Engineer: The target is a Cof-type hydrolase of the HAD-IIB family, from Clostridium. Its site combines a helix bearing hydrophobic and charged side chains with neighbouring loops and strands.

Target sequence: MKRLMVSDLDGTLLNEKGIVSKETAHAVKQVVKNGNIFAIATGRIYSQTEHVRDALGDEILCICSNGAVVYENGNIISKHPLSKDSVEKLLNIDLSKYSSNIALNGFTIDEWITTTFDEFMDELGKRTGTPCRVCSSEEFKGHECLKVFFSSLDHECLVELEKDLKEQFPHLEIVFSHPSCLEVNEKGISKFRALENYCKRTDIDVSDVIAFGDAFNDYEMLKNVGHPCLMGNCLPKLKEAITHGTVIDSNVNNGVAKYLTKNFI

Starting minibinder, 72 residues: GYREIKSTLINLIKLAERFGEPEIEAEAEKILKRLLEQGEGNPDPEVMKEIREATKEAVVEFREKQLPHLFH

Co-folded model of the target and the binder:
Amino acid sequence: MKRLMVSDLDGTLLNEKGIVSKETAHAVKQVVKNGNIFAIATGRIYSQTEHVRDALGDEILCICSNGAVVYENGNIISKHPLSKDSVEKLLNIDLSKYSSNIALNGFTIDEWITTTFDEFMDELGKRTGTPCRVCSSEEFKGHECLKVFFSSLDHECLVELEKDLKEQFPHLEIVFSHPSCLEVNEKGISKFRALENYCKRTDIDVSDVIAFGDAFNDYEMLKNVGHPCLMGNCLPKLKEAITHGTVIDSNVNNGVAKYLTKNFI
Amino acid sequence: GYREIKSTLINLIKLAERFGEPEIEAEAEKILKRLLEQGEGNPDPEVMKEIREATKEAVVEFREKQLPHLFH
């Protein structure tokens, strides 16, 4: 039976060095050769998955940007950007009416852009390998944005903005990803929703899907697939919350590779 | 300037306290104390440069610890 297998990266598929081990690459390549589909599901943009794709081969499915875009063989097969109208309206918000400076940012398919230089976000981008590029509002609205976010160290100012955004954009997802970061996304975007949509298109039952994860950002995916695999390094509370799963070895001990070898090779 | 750095440190201290980052809170309080010792009227430019860099480091460290998935 053809299976879909999906894995998060950090703490799951990647080892302590942040890479795919030779054992893991071999196991994934073998299950794909045997007619199965292997997917990664990550918050990273596609370009930041290059070393993983180099290790695993060209045939893996890449659910990127927390499900906002999905790649197969280097081609986008689905994407869920904010509408141009939503981005334009977000750009037109008069941020000067809030008591502290707020910077507006966007993630396109391939880059992080902003209309406002913020030296703290600039430094963060350099440290994390995703540099932020300053552009005009005209250029910004010409891009296809998967996410918009507002940054400020003044959390109460962002709480005020959150109220106004929820009133103006009831059709969008407006959430804090961090106390200094208020995100605006399309509703219904997640790793699991992208996985579920792929299953519907390919006539795969979600109850037959195997998912690997270690943290609560994998909870929706692990809860809803038929065969969740909890990494040996996972949080105890995640293990308590996902009762229908299998506990496997840690990422440091090649738990995904061992599971695949035992059950599918 | 002085006022911008002071406001940044006060906000960082509030956030670090609220969201459970005692090491960053202590670092930000130490920087703020050093800033207040300079005084607003005629601060030493070299000391202010050091304070600005330390402030930037503390803010970035706070955001980096709390935003592991924004950029990965």

How do the two meet?

Analyst: Every structure and outcome here is computed, and nothing is measured. The binder's third helix lays Val59 and Val60 against target Phe120, while its Glu57 and Glu64 form salt bridges with target Arg127. Further along, it reaches target His178 and an aromatic patch around Phe107. The binder's first helix leans on the target loop containing Leu153.

Engineer: With that as the baseline, what comes of I13V, E29K, K56L and H72Q together?

Analyst: The design ranks about the same, so the baseline stays. Binder positions 13 and 29 have no steady contact with the target. Leu56 lies against target Glu119, Phe120 and Glu123, as the lysine does. At the binder's tail, Gln72 meets target Asp10 and forms a backbone hydrogen bond with Gly43, and binder Thr55 picks up target Phe120, all without net benefit.

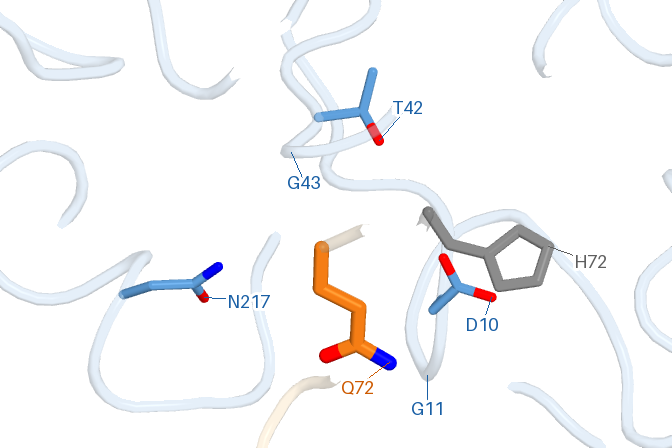
H72Q near target Asp10 and Gly43, with the old binder laid onto the new pose, the old side chain gray, the new one orange and target residues blue. In every panel, a dashed line is a polar contact in that particular model; the text counts only contacts that most of the models share.

Engineer: And H72Q alone?

Analyst: Predicted binding is essentially unchanged, and the replacement is not kept. The histidine only grazes target Thr42, Gly43 and Arg44, and the glutamine is similarly loose, though it also brushes Asp10 and Asn217.

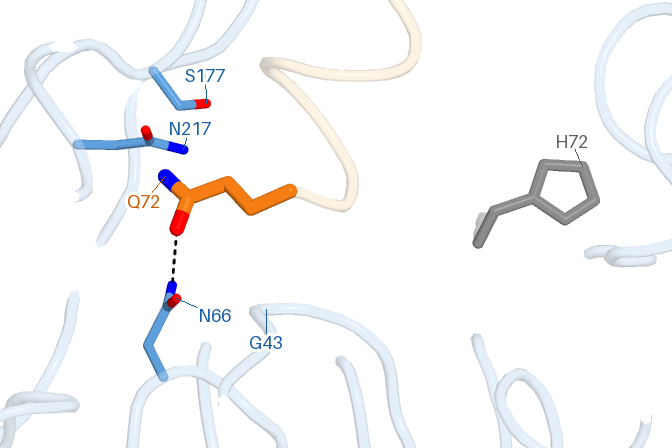
H72Q near target Gly43 and Asn217, with the old binder laid onto the new pose.

Engineer: What does R63E, a charge reversal in the third helix, do?

Analyst: It is level with the baseline by the score, so Arg63 stays. Glutamate gives up the salt bridge to target Asp118 and the contact with Leu153, but still touches Met121 and hydrogen-bonds to Ser180. That suggests the salt bridge contributes little.

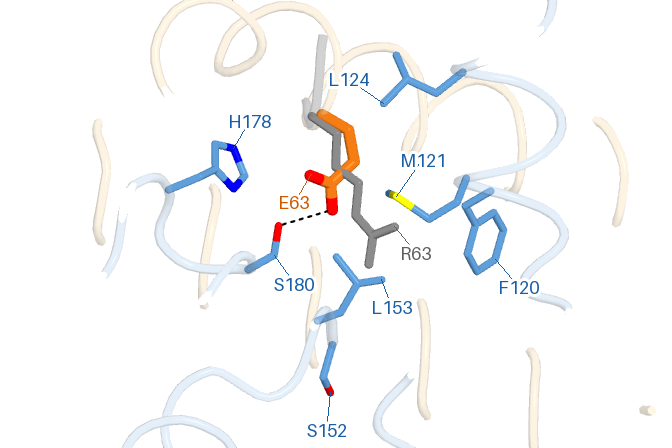
R63E among target Met121, Leu153 and Ser180.

Engineer: How about L70V, near the end of that helix?

Analyst: It ranks much the same and is set aside. Leucine touches target Phe107 and Phe149, whereas the shorter valine reaches only Phe107. Binder Phe71 loses target Thr128, and binder Thr55 gains target Phe120. A smaller hydrophobic residue seems tolerable here.

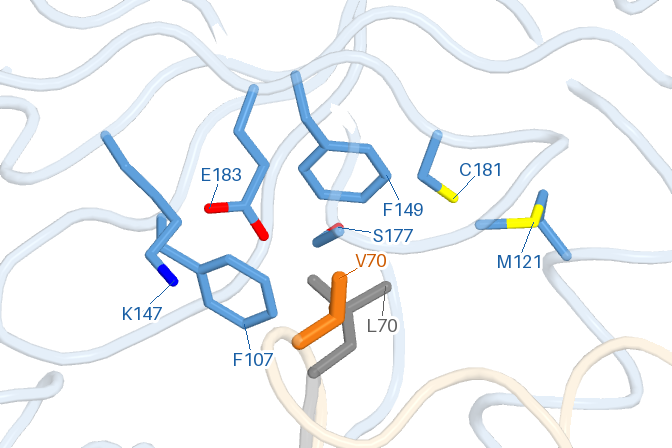
L70V beside target Phe107 and Phe149.

Engineer: What happens with N11K, F62I and F71A?

Analyst: The design is expected to bind about as well as the baseline, which stands. Lys11 keeps target Leu153 but loses Asp154, and Ile62 only skims target His178, where the phenylalanine rests. Ala71 gives up the ring's contacts with target Phe107, Trp112, Leu124, Thr128 and Thr130. Binder Leu15 and Arg18 gain target Pro179 and His155 respectively, but the contacts don't explain why so much lost packing costs nothing overall.

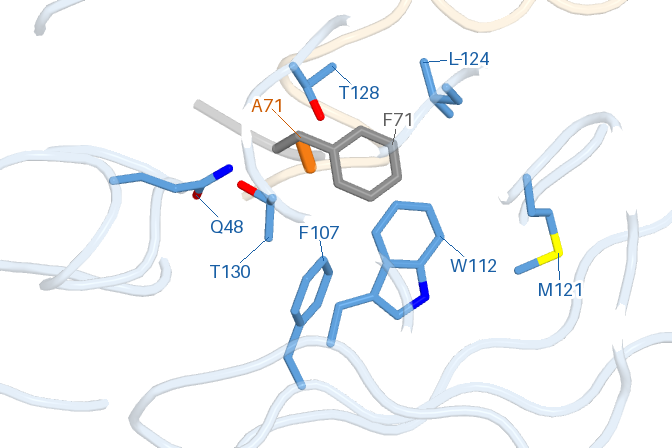
F71A with target Phe107, Trp112, Leu124 and Thr130.

Engineer: And N11Y, V59K and L67V?

Analyst: They are predicted to impair binding severely and are dropped. In the baseline, Asn11 touches target Leu153 and Asp154, Val59 sits against target Phe120 and Leu153, and Leu67 meets target His178 and Cys181. The variant cannot be placed reliably, so its contacts are unknown. A lysine charge between hydrophobic side chains is a plausible cause, though it isn't isolated.

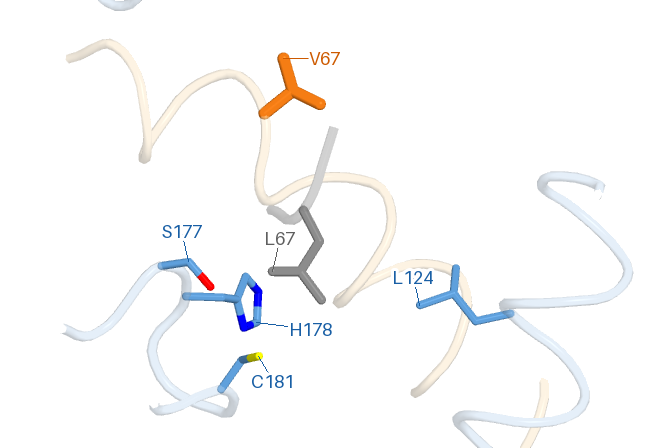
L67V near target His178 and Cys181, with the variant laid onto the earlier design's pose.

Engineer: Where does a design with R18Y, V59L, R63H and L70S land?

Analyst: It ranks worse, leaving the baseline in place. It removes the arginines that pair with target Glu156 and Asp118, enlarges the residue facing Phe120, and swaps the leucine on Phe107 and Phe149 for a small polar serine. Any of these might matter, and the pose is too uncertain to say which.

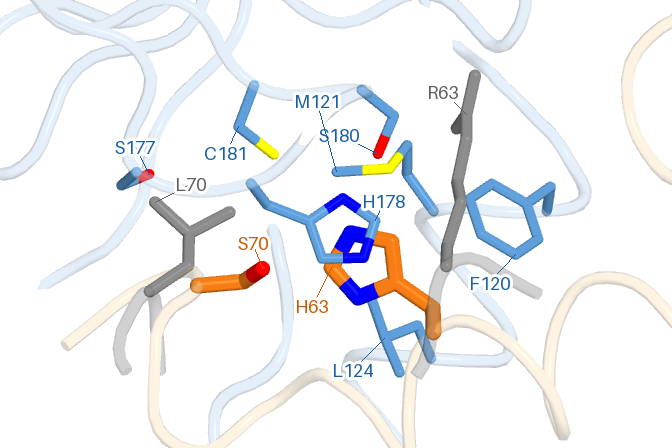
R63H and L70S with target Met121, His178 and Ser180.

Engineer: What about V60S, F62I, F71Y and H72Y?

Analyst: This is expected to be a weaker binder and is not kept. The baseline's Val60 nestles among target Phe120, Glu123, Leu124 and Arg127, and serine would offer them less nonpolar surface. Tyr71 would also bring a hydroxyl to the target's aromatic patch. Without a dependable pose, these remain guesses, and the other replacements may contribute.

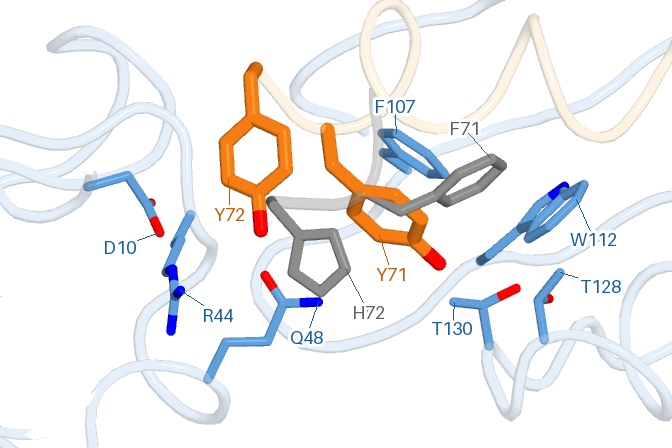
F71Y and H72Y with target Asp10, Arg44, Phe107 and Trp112.

Engineer: How do L15H, K56R and V60L fare?

Analyst: The design is inferior by the score, so the baseline holds. Histidine puts a more polar ring where Leu15 touches target Leu153 and His155, while Arg56 and Leu60 add bulk at positions facing the target's Phe120 helix. Crowding is possible, but no trustworthy pose emerges to show it.

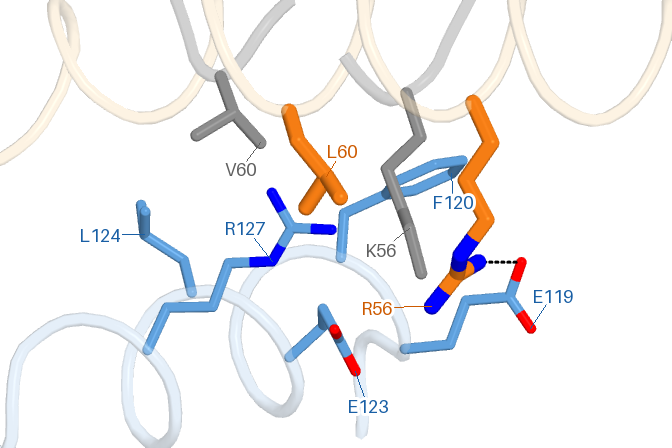
V60L and K56R along target Phe120, Glu123 and Arg127.

Engineer: What does Q66K in the third helix do?

Analyst: It is predicted to improve binding and becomes the baseline. Glutamine rests on target His178, whereas lysine forms a salt bridge with target Asp214, and the binder shifts. Its Phe62 gains a backbone hydrogen bond to target His178, and its Leu67 and Leu70 reach target Pro179, while some packing on target Phe120, Phe149 and Trp112 goes. The gain may come from the charge pair, the new seating or both.

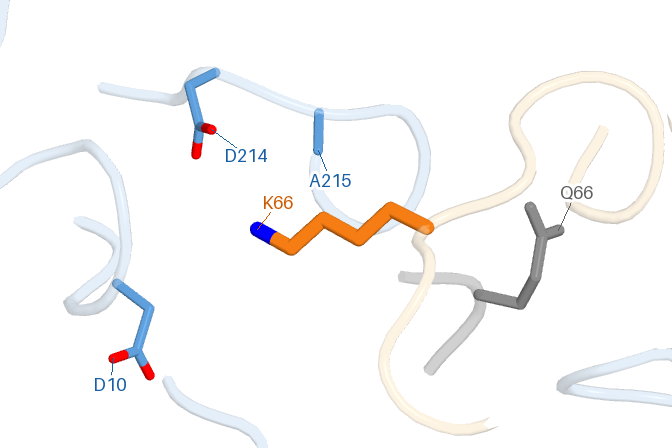
Q66K near target Asp10 and Asp214, with the old binder laid onto the new pose.

Engineer: From there, what about K56D?

Analyst: It is predicted to diminish binding sharply and is discarded. Lys56 lies on target Phe120 and Glu123, with Glu119 nearby. Aspartate offers less hydrocarbon for the ring and brings negative charge toward those glutamates. Repulsion is a reasonable inference, although the variant has no reliable pose.

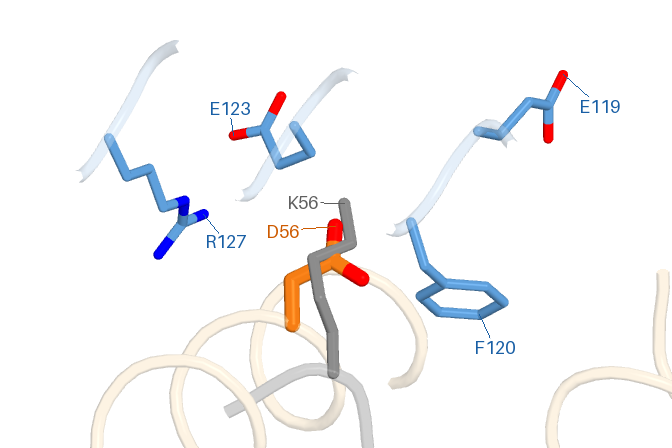
K56D beside target Glu119, Phe120 and Glu123.

Engineer: And F19I, E57D, L67V and P68A?

Analyst: That design ranks far worse and is dropped. Ile19 keeps target Pro179 but loses His155, and Asp57 preserves the bridge to target Arg127. Val67 leaves target His178 and Pro179 for Leu124, and Ala68 loses the proline's contact with target Leu235. The pose shifts, and hydrogen bonds to target His178 and Ser180 disappear. A loosened hold on that stretch may explain the fall, though no single replacement can be blamed.

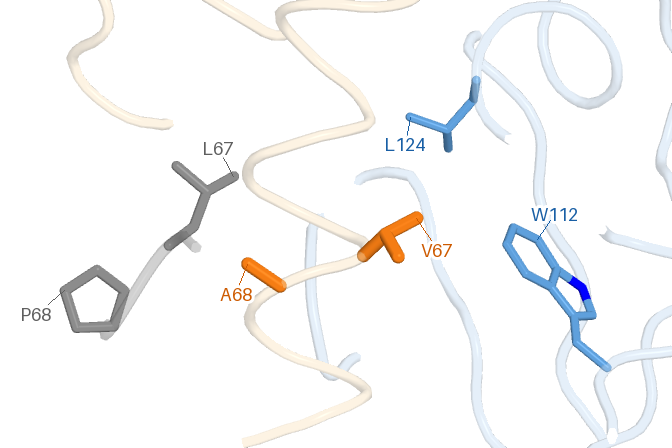
L67V and P68A with target Trp112 and Leu124, the old binder laid onto the new pose.

Engineer: What is the result of T8D, R18S and L67T?

Analyst: They are predicted to impair binding, so none is kept. Asp8 sets a charge against hydrophobic target Phe120 and Leu153, where threonine touches just Phe120. Ser18 loses the salt bridge to target Glu156, and Thr67 keeps target His178 but not Pro179. In the shifted pose, binder Leu70 and Phe71 also lose packing on that stretch. Each could contribute.

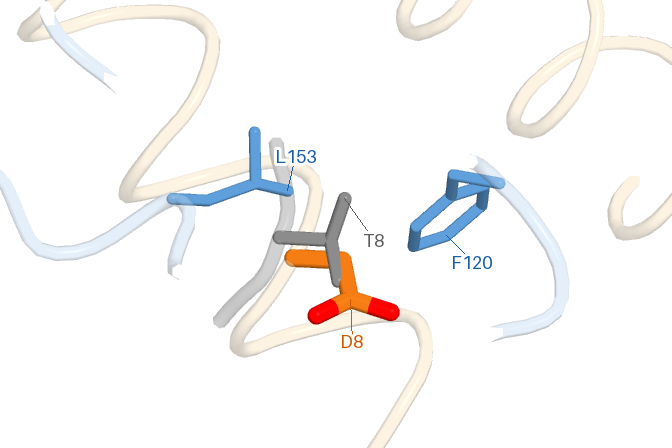
T8D against target Phe120 and Leu153.

Engineer: How about T8S, R63Y and H72Q?

Analyst: This design is superior by the score and takes over as the baseline. Ser8 keeps target Phe120. Where Arg63 touches target Met121 and hydrogen-bonds to Ser180, Tyr63 spreads across Met121, Leu124, Leu153, His178 and Ser180. Gln72 settles on target Asp10, whereas the histidine only brushes Phe216. An aromatic ring plausibly suits the largely hydrophobic hollow around binder position 63, but the pose also moves, and the credit belongs to the group.

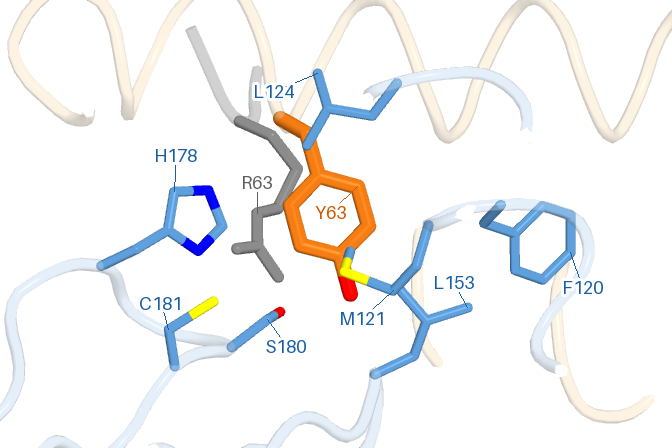
R63Y among target Met121, Leu124, Leu153 and His178.

Engineer: What follows from S7R, F19E, K56L and K66Q?

Analyst: The design is expected to be a much stronger binder and is the new baseline. Arg7 just skims target Ser100 and Asn101, and Glu19 keeps the phenylalanine's contact with target Pro179. Leu56 stays on target Phe120 and trades Glu123 for Glu119. Lys66 by now rests on target His178, and the restored glutamine adds a hydrogen bond to it. Binder Tyr63 gains target Phe120 while leaving His178 and Ser180, and binder Leu67 gains target Cys181. Better cover for Phe120 may help, but K56L also appears in an earlier neutral design, so any benefit could depend on context.

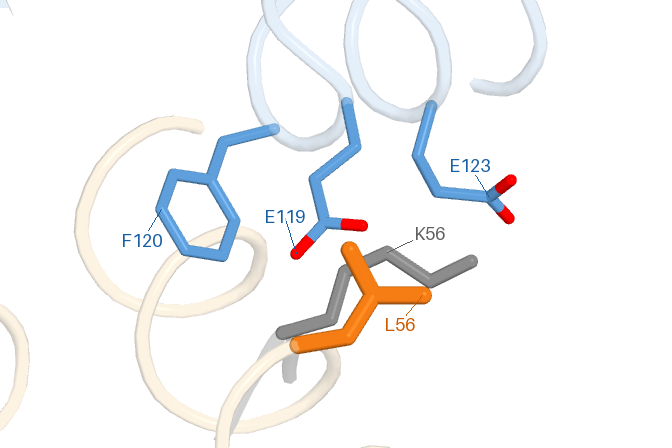
K56L beside target Glu119, Phe120 and Glu123.

Engineer: And S8T, L56K, Q66M and Q72H?

Analyst: Together they are predicted to diminish binding, and the baseline stays. Thr8 still touches target Phe120. Lys56 gains a salt bridge to target Glu123, and His72 hydrogen-bonds to target Asp10 but lacks the glutamine's backbone bond to Gly43. Met66 touches target His178 without the hydrogen bond, and binder Leu67 loses target Cys181. The new polar contacts apparently don't repay the losses.

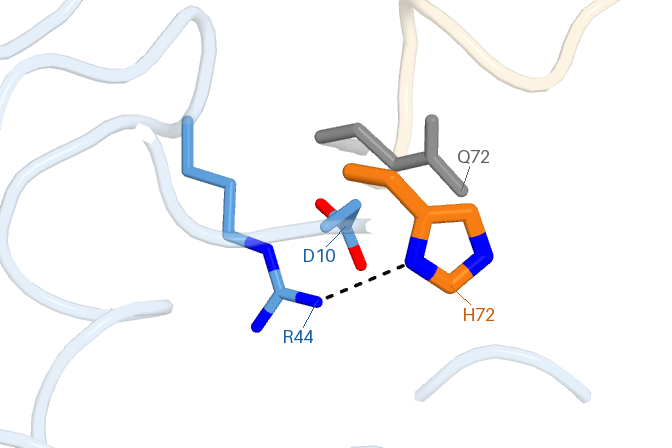
Q72H near target Asp10 and Arg44.

Engineer: What does V59M in the third helix do?

Analyst: It ranks far worse and is rejected. Methionine touches the same target residues as valine, Phe120 and Leu153. However, binder Ser8 loses target Phe120, binder Leu67 loses target Cys181, and binder His69 loses its hydrogen bond to target Ser177, although binder Tyr63 gains one to target Ser180. The longer side chain probably acts as a wedge in a space that fits valine.

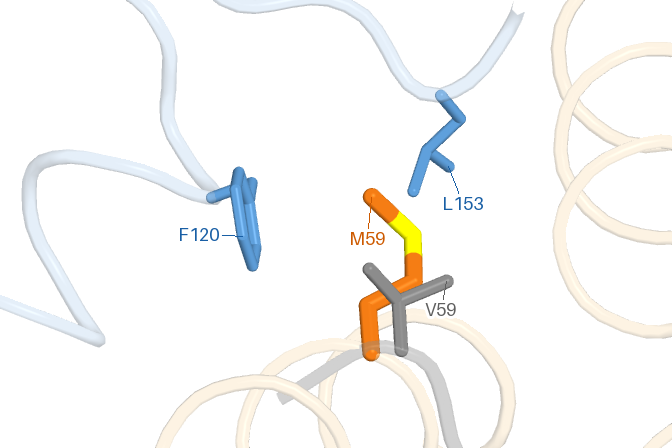
V59M against target Phe120 and Leu153.

Engineer: Which design is best overall?

Analyst: The one carrying S7R, T8S, F19E, K56L, R63Y and H72Q, with position 66 back at glutamine. It ranks far better than the start, and its interface is predicted with confidence.

Final sequence: GYREIKRSLINLIKLAEREGEPEIEAEAEKILKRLLEQGEGNPDPEVMKEIREATLEAVVEFYEKQLPHLFQ

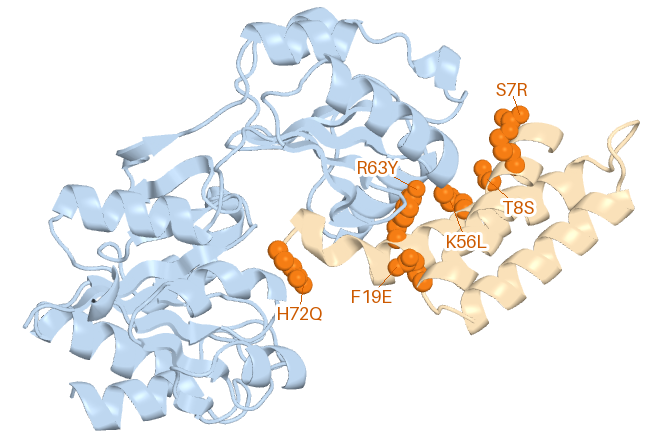
The whole final complex, with the target pale blue, the binder pale orange and side chains that differ from the start as orange spheres.

Engineer: So what does this target want from a binder?

Analyst: The predictions favor close hydrophobic cover over target Phe120, Met121, Leu124 and Leu153. On the binder, that means compact valines at 59 and 60, tyrosine at 63 and leucine at 56, flanked by a small uncharged residue at 8 and leucine at 15. Tyr63 and Leu56 arrive alongside other replacements, so their individual worth is uncertain.

Around that core, the favored design pairs binder Glu57 and Glu64 with target Arg127 and sets binder Leu67 on target His178 and Cys181. Its Gln66, His69 and Gln72 hydrogen-bond to target His178, Ser177 and the Gly43 backbone respectively. The preference at binder position 66 seems to depend on the pose, since lysine ranks better in the starting sequence. Binder positions 70 and 71 cover the target's aromatic patch but tolerate smaller side chains in the early designs.

The clearest things to avoid are a long side chain such as methionine at binder position 59 and an aspartate at 56, beside the target's glutamates. Designs that shorten Leu67, replace Val60 or put charge against target Phe120 and Leu153 also rank worse, though that evidence comes from combined replacements.